The starting design was a 63-residue minibinder with two helices joined by a loop. It had no reliably predicted position on its target, the SsrA-binding protein from the Patescibacteria group, so there was no clear interface to read at the outset.

Target sequence: MRHFNRDSLDYHFIDKLEAGLALTGSDAKSLRTQTVQFANSKVEITNGQPVILNLHIPLYKYSQGQTIDTTRTRNLLLSQKQIAKLISYRHQKYMLIPIAIYLKGKWFKVEIGIGRKMKKYEKREKIRQKESEKGLM

Starting binder sequence: MEYTDEEIFDMLKKKYLRHQERWFYYLDLDEDSEETKEAGREWDRAFAELVAHYKGMNRRAQQ

Structure prediction before any mutation:
Amino acid sequence: MRHFNRDSLDYHFIDKLEAGLALTGSDAKSLRTQTVQFANSKVEITNGQPVILNLHIPLYKYSQGQTIDTTRTRNLLLSQKQIAKLISYRHQKYMLIPIAIYLKGKWFKVEIGIGRKMKKYEKREKIRQKESEKGLM
Amino acid sequence: MEYTDEEIFDMLKKKYLRHQERWFYYLDLDEDSEETKEAGREWDRAFAELVAHYKGMNRRAQQ
Repeated sequence: MRHFNRDSLDYHFIDKLEAGLALTGSDAKSLRTQTVQFANSKVEITNGQPVILNLHIPLYKYSQGQTIDTTRTRNLLLSQKQIAKLISYRHQKYMLIPIAIYLKGKWFKVEIGIGRKMKKYEKREKIRQKESEKGLM
Repeated sequence: MEYTDEEIFDMLKKKYLRHQERWFYYLDLDEDSEETKEAGREWDRAFAELVAHYKGMNRRAQQ
């Protein structure tokens, strides 16, 4: 199972990291059966704690947990070395964008892209390059 | 006798994953059973403990 953030295609990433995603039972049930929404989702470091913001995980079964905030801030699990690396990238003004959520073994993971939003010219060049590579096949 | 922050994190991580696996097992048998409900409560408790410790580790490392 893999949930992909299509908005990540608008970014040029200079690096990527894999983080653990600790979930409640309700969130884990939802990820197994339903689609998450990444619109406006971001990774940030708040008081040294890496988190994912604005990630919408729908409620599992309509009536369960009726007061639960489906877009509540969720903790990412990273080593201290990885946290320091992300802090450094944020000081350099790079954005931290969730690319995908997936299950690896028994552990839910998030792939985080470090980068900046592409300009229209850069996006057009990327498309043209991919078309050229397909033509060589 | 004392465990390091990293050793405690590893213990809590293993506990969290054990309860996740147990919950999936019972969910597949009978979602509405008392065993499934109890497994879910245990998993939520393990989640809270893991996250609290992890936040503490990050706070101490940040100074």

All structures here were predicted by computer, and each outcome was calculated from the modelled interface rather than measured. Every trial edited the binder and was compared with the baseline, the best design up to that point.

## Trial 1: Y54T

Y54T, in the binder's second helix, had a negative predicted effect. It replaced a large aromatic side chain with a small, branched one that is generally less suited to helices. Neither version could be placed on the target with confidence, so contacts could not explain the loss. The starting design remained the baseline.

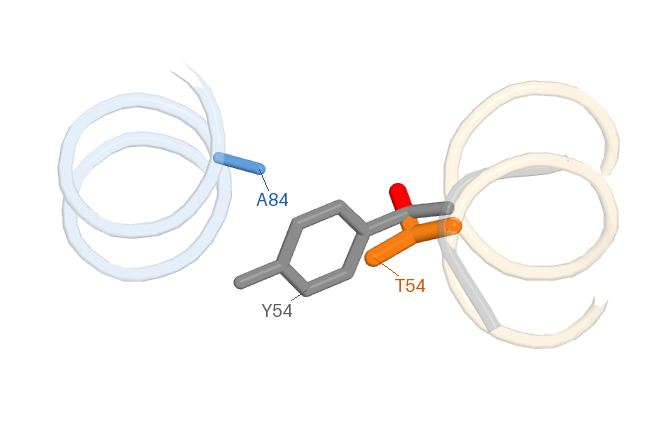
Y54T near target Ala84, with the old binder laid onto the new pose, the old side chain in gray, the new in orange and the target in blue. The close-ups each come from a single predicted structure, whose polar contacts are dashed; the text goes by what most predictions agree on, which may be fewer bonds.

## Trial 2: F47A

F47A, also in the second helix, was predicted to stabilize the complex and was carried forward. The binder now took up a definite position, with its Ala47 just grazing target Leu23. The phenyl ring had probably been too bulky to let the helix settle against this target loop, whereas a methyl group fitted.

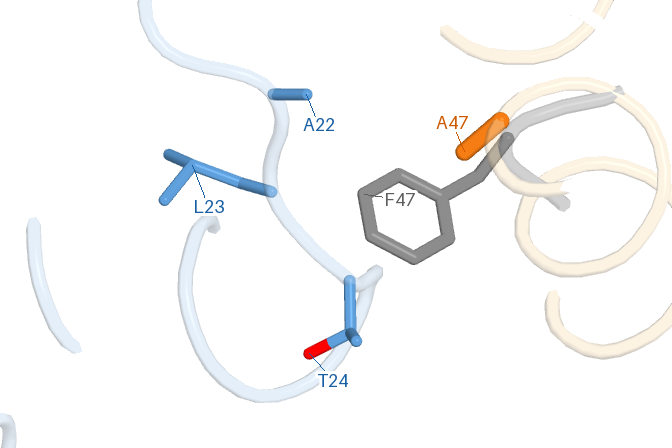
F47A beside target Ala22, Leu23 and Thr24.

## Trial 3: Y54K

Y54K brought a predicted gain and entered the baseline. Binder Tyr54 had rested against target Leu77 and Leu78 and hydrogen-bonded to the Leu78 backbone. Lysine kept that bond and the Leu77 contact, while binder Glu31 came up against target Lys61. Lysine's slender hydrocarbon stem and polar tip may have served this site with less bulk. The earlier threonine was much shorter, but it was tried before the binder had settled and made a poor comparison.

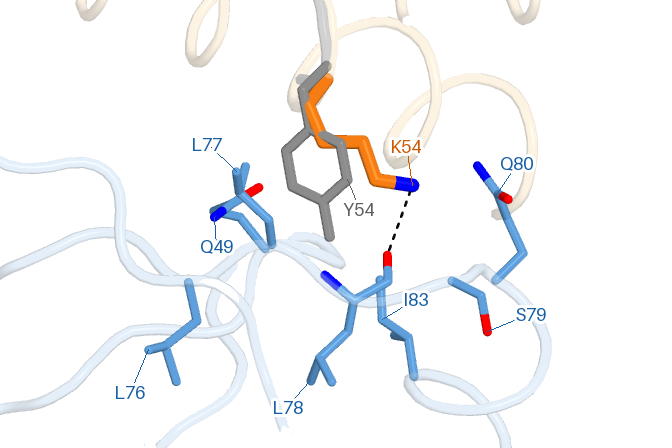
Y54K among target residues including Gln49, Leu77, Leu78 and Gln80.

## Trial 4: W23F

With W23F, in the first helix, the modelled interaction got stronger, and the edit was kept. Both rings lay against target Gly25 and Lys29. Next door, binder Phe24 gained contact with target Ala28, although binder Glu31 lost its packing against target Lys61. The smaller ring plausibly let the binder helix sit more snugly along the target helix.

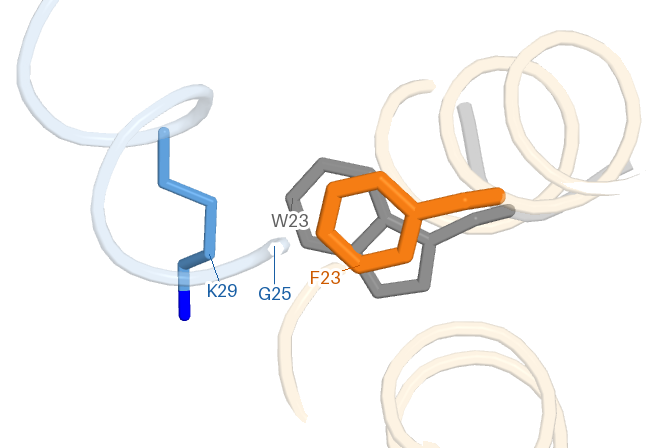
W23F facing target Gly25 and Lys29.

## Trial 5: F24W

F24W left predicted binding about the same and was not adopted. Binder Phe24, in the first helix, already nestled among target Ala28, Arg32 and Phe108. Tryptophan held those contacts and reached target Lys29, while binder Glu31 stopped packing against target Tyr60. The site seemed to accept either aromatic ring without rewarding the extra size.

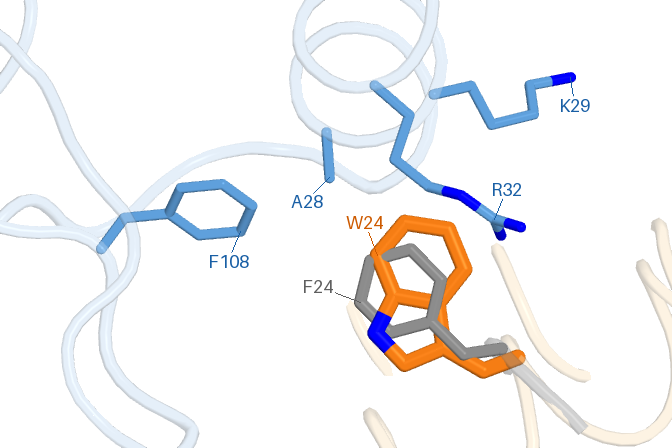
F24W with target Ala28, Lys29, Arg32 and Phe108.

## Trial 6: Q62T

The predicted effect of Q62T was neutral, and the baseline stood. Glutamine and threonine both touched target Gly48 from the end of the binder's second helix. Far away, binder Glu31 lost its packing with target Tyr60. A position so near the chain's end probably depended little on which polar side chain it carried.

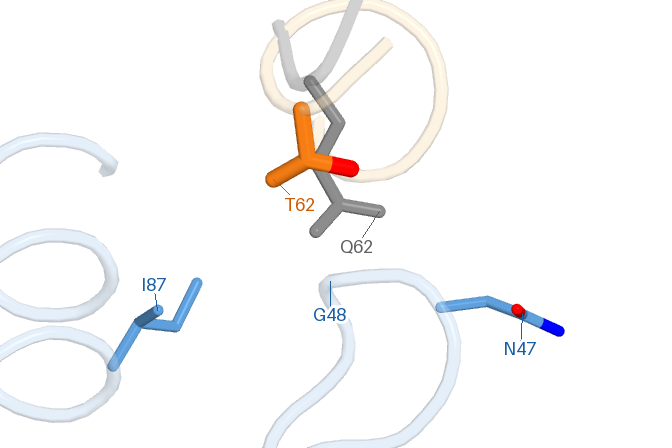
Q62T near target Asn47, Gly48 and Ile87.

## Trial 7: L17Y and R59K

Together, L17Y and R59K produced a large predicted loss, and both were dropped. In the first helix, binder Leu17 had lain against target Lys106 and Trp107, but tyrosine retained only Trp107. In the second helix, arginine and lysine at position 59 each merely brushed target Asn47. The lost contact hinted that the rigid tyrosine ring fitted poorly, though neither edit was tested alone.

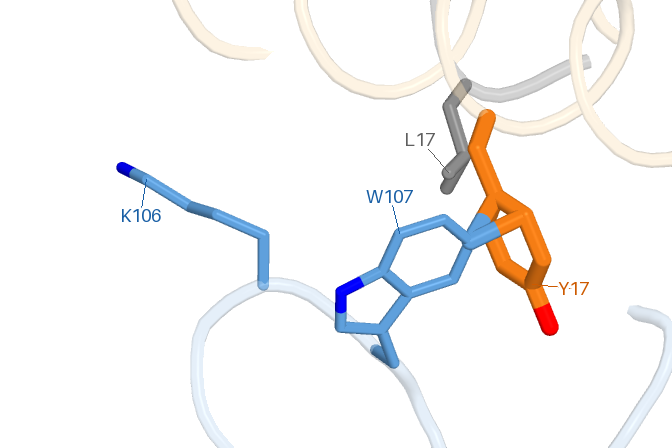
L17Y beside target Lys106 and Trp107.

## Trial 8: K55Q

By the model, K55Q made the design neither more nor less likely to bind, so lysine stayed. Binder Lys55 leaned on target Gln49 from the second helix. Glutamine preserved that contact, bonded to Gln49 through its backbone and hydrogen-bonded to target Asn75; binder Asn58 also met Gln49. The added hydrogen bonds may only have repaid the cost of taking polar groups out of water.

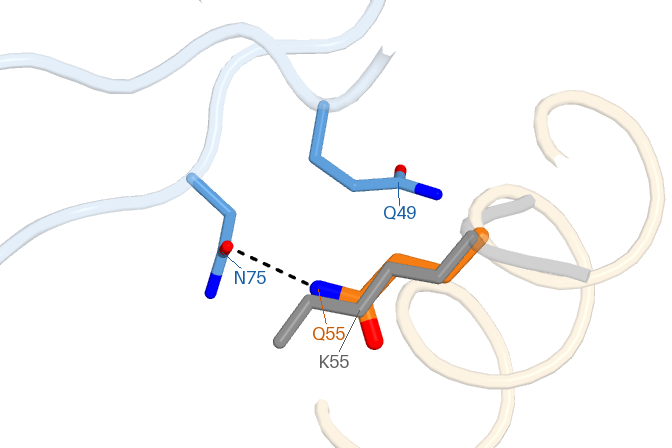
K55Q with target Gln49 and Asn75.

## Trial 9: E31D and W43L

The pair E31D and W43L was predicted to stabilize the complex, and both joined the baseline. In the binder's loop, Asp31 kept the hydrogen bond and packing with target Tyr60 but lacked glutamate's salt bridge to target Lys61. In the second helix, Trp43 had pressed against target Gly25 and Ala28, whereas leucine only skimmed target Leu23, Thr24 and Gly25.

The first helix engaged more fully: binder Tyr16 met target Ala22, binder Gln20 met target Phe108, and binder Glu21 formed a salt bridge with target Lys106. Removing the bulky indole may have allowed this, but this trial alone could not separate the edits.

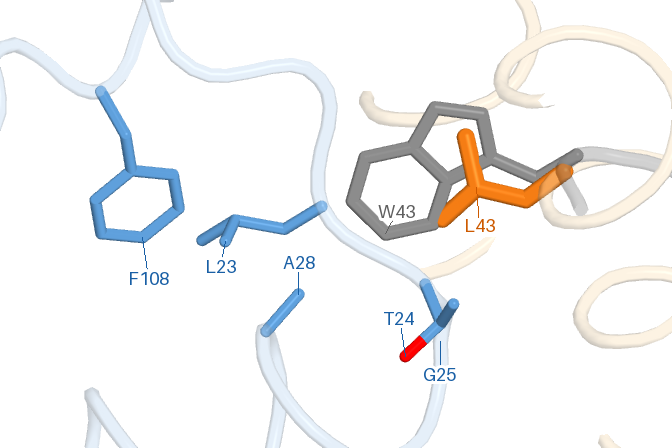
W43L with target Leu23, Thr24, Gly25, Ala28 and Phe108.

## Trial 10: H19N

H19N made no appreciable difference to the modelled interaction and was left out. Neither histidine nor asparagine at this first-helix position kept consistent contact with the target, which probably explained the indifference. Binder Asp31 lost its hydrogen bond to target Tyr60 without an evident penalty.

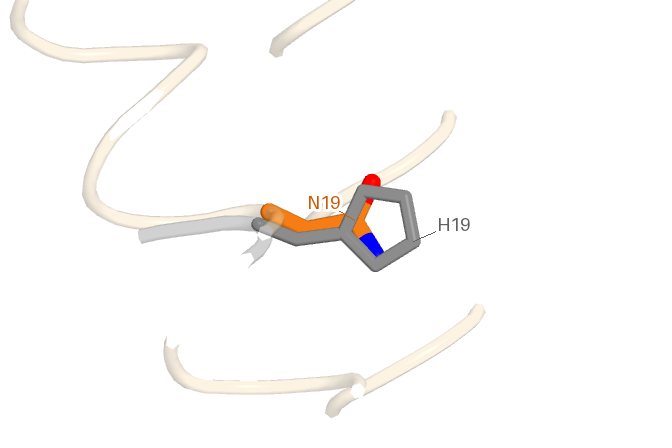
H19N, with no target residue close enough to be drawn.

## Trial 11: A47P

A47P was predicted to destabilize the complex greatly, and alanine was retained. Binder Ala47 by now sat against target Ala22, and proline touched Leu23 as well. Binder Leu43 gained packing with target Thr24 and Gly25, and binder Asp32 paired with target Lys61. However, binder Asp44 lost its packing with Thr24, and hydrogen bonds vanished from binder Lys54 to the target Leu78 backbone and from binder Asn58 to target Gln49. Proline lacks the amide hydrogen a helix needs, so it probably distorted the second helix and displaced these anchors.

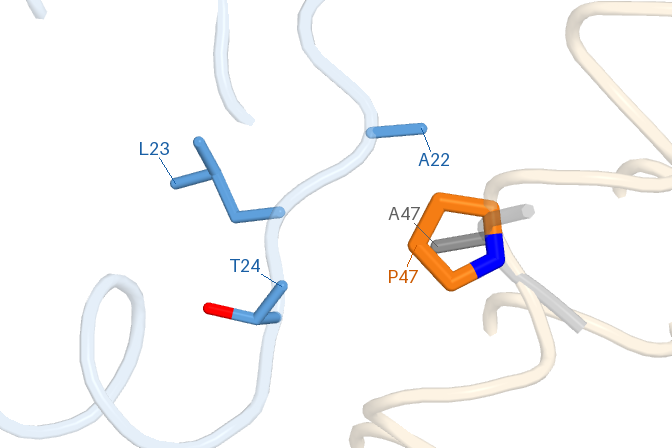
A47P against target Ala22, Leu23 and Thr24.

## Trial 12: E21D

Predicted stability held steady with E21D, which was not carried forward. The shorter acid in the first helix preserved the salt bridge with target Lys106 and also packed against it, while binder Leu50 reached target Trp107. Either length appeared able to bring a negative charge to this flexible lysine.

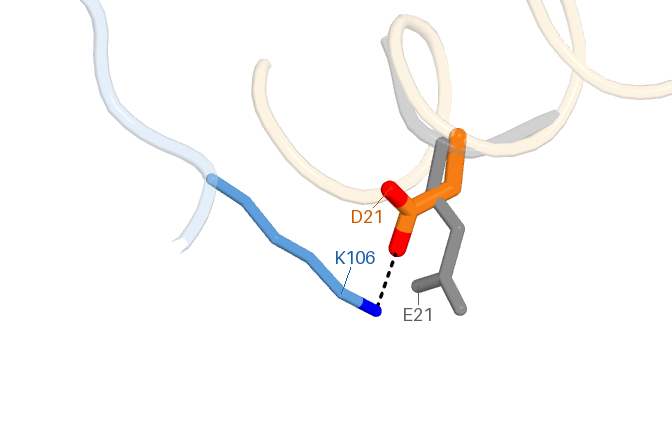
E21D next to target Lys106.

## Trial 13: D31E

The reversal D31E gave neither a predicted gain nor a loss, so Asp31 stayed in the binder. Glutamate traded the hydrogen bond and packing with target Tyr60 for a salbridge-forming reach to target Lys61, apparently an even exchange. Since this variant still carried binder Leu43, it pointed to W43L as the source of the gain in trial 9.

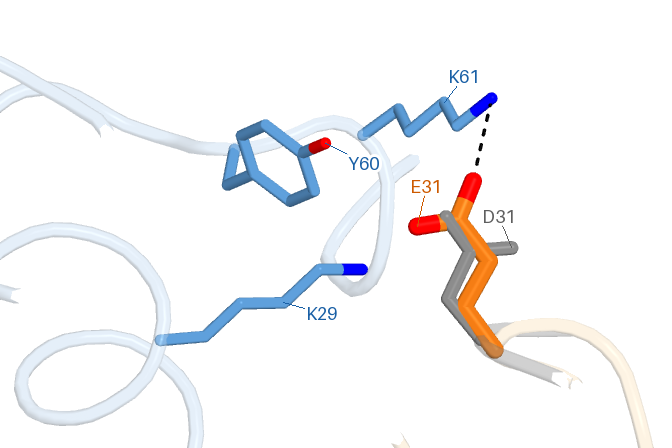
D31E with target Lys29, Tyr60 and Lys61.

## Trial 14: V51N

V51N had a neutral predicted effect and was set aside. In the second helix, binder Val51 had rested on target Asn75. Asparagine instead hydrogen-bonded to the backbone of target Ala22, which binder Leu50 now touched too. A polar contact seemed to substitute for a nonpolar one of similar worth.

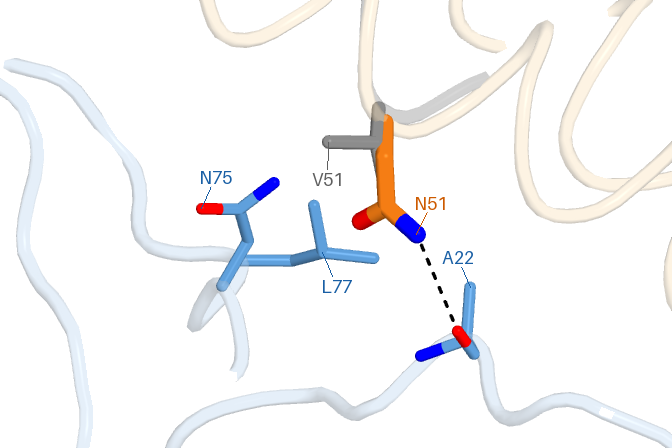
V51N among target Ala22, Asn75 and Leu77.

## Trial 15: L43F

After L43F the modelled interaction was about as strong as before, and leucine remained. The ring made fuller contact with target Thr24 and Gly25. In exchange, binder Tyr16, Gln20 and Asp44 lost their packing with target Ala22, Phe108 and Thr24, respectively. As with tryptophan, bulk here seemed to buy local contact at the expense of other positions, although with phenylalanine the effects balanced.

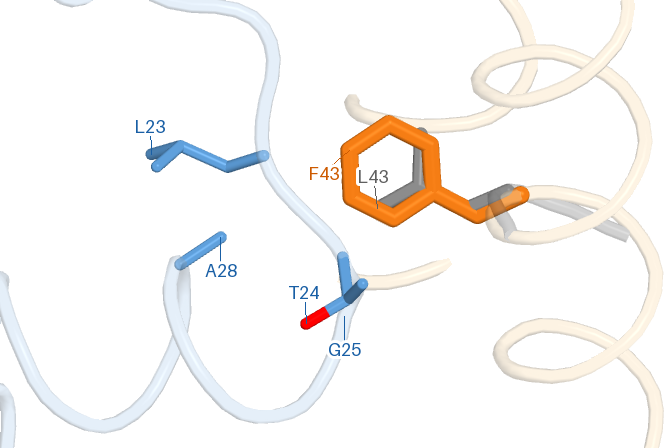
L43F facing target Leu23, Thr24, Gly25 and Ala28.

## Trial 16: L17M

L17M left the design about as likely to bind, by the model, and was not kept. In this baseline binder Leu17 touched target Trp107, and methionine reached Lys106 as well. Meanwhile binder Leu50 parted from target Leu77. A flexible, nonpolar chain of similar size appeared to be an adequate stand-in for leucine.

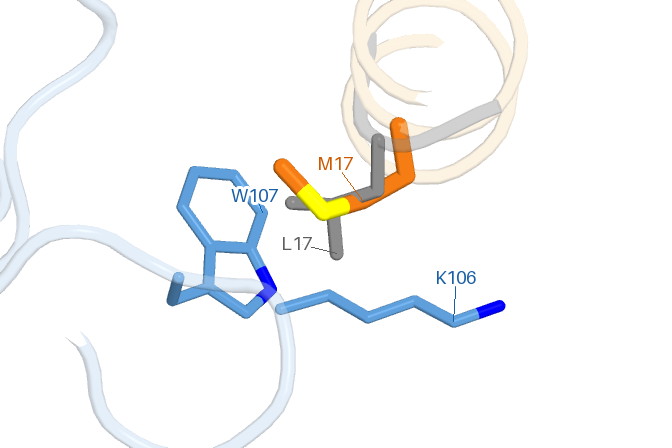
L17M alongside target Lys106 and Trp107.

## Trial 17: L43K

The predicted effect of L43K was strongly negative, and the edit was discarded. Leucine had lightly touched target Leu23, Thr24 and Gly25; with lysine, the binder no longer had a dependable placement. There were thus no new contacts to interpret. One plausible cause was the cost of burying a charge against a stretch of target with no acidic partner.

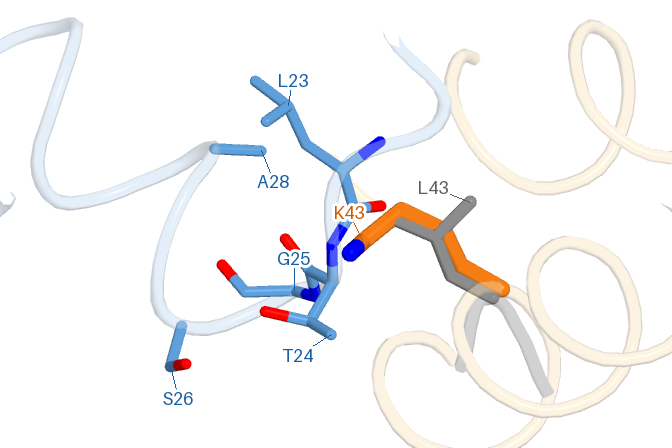
L43K laid onto the earlier design's pose, near target Leu23, Thr24, Gly25, Ser26 and Ala28.

## Trial 18: K13G

K13G, in the first helix, strengthened the modelled interaction and was adopted. Binder Lys13 had lain against target Trp107, which glycine scarcely reached. Binder Leu50 switched from target Leu77 to Trp107, binder Phe9 took up Leu77, and the backbone of binder Lys55 hydrogen-bonded to target Gln49. Binder Gln62 lost contact with target Asn47. Glycine usually weakens a helix, but removing the lysine may have made room for better nonpolar packing around the target's tryptophan.

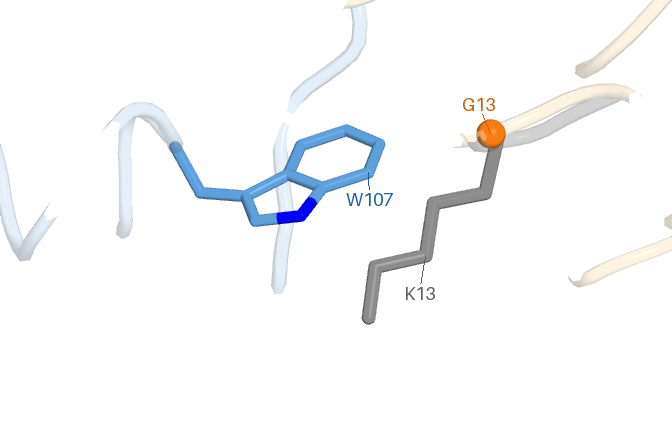
K13G beside target Trp107.

## The resulting design

The best design overall carried K13G, W23F, E31D, W43L, F47A and Y54K. By the model it was far more likely to bind than the start, and its interface was predicted with confidence.

Final binder sequence: MEYTDEEIFDMLGKKYLRHQERFFYYLDLDDDSEETKEAGRELDRAAAELVAHKKGMNRRAQQ

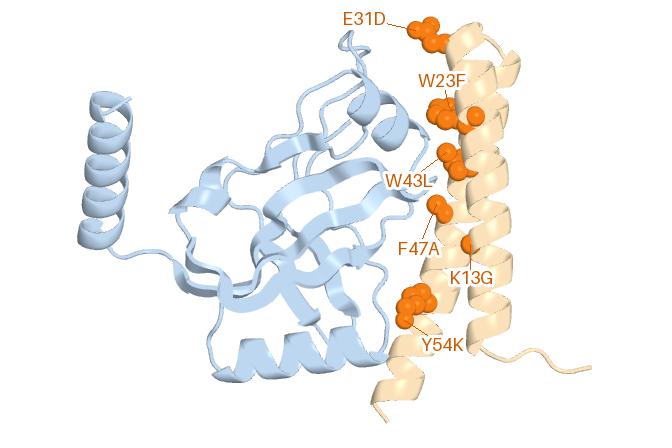
The whole final complex, with the target pale blue, the binder pale orange and side chains that differ from the start as orange spheres.

## What the predictions favored

Along the binder's first helix, the predictions favored aromatic and nonpolar side chains: Phe9 on target Leu77, Tyr16 and Leu17 on target Trp107, Phe23 on target Gly25 and Lys29, and Phe24 among target Ala28, Arg32 and Phe108. Acids complemented the target's positive charges, with binder Glu21, Asp28 and Asp31 pairing with target Lys106, Arg32 and Lys61, respectively, in the final model.

On the second helix, binder Leu50 covered target Trp107, and polar side chains supplied hydrogen bonds. Binder Asp44 and Lys54 reached the target backbone at Gly25 and Leu78, and binder Asn58 reached target Gln49 and Gln80.

Less bulk was repeatedly favored in the binder: glycine at 13, phenylalanine over tryptophan at 23, leucine or phenylalanine at 43, and alanine at 47. The predictions argued against phenylalanine or proline at 47, lysine or tryptophan at 43, and the combination of L17Y with R59K. Extra local contacts seldom helped by themselves; the favored side chains appeared to be those that let both helices lie against the target together.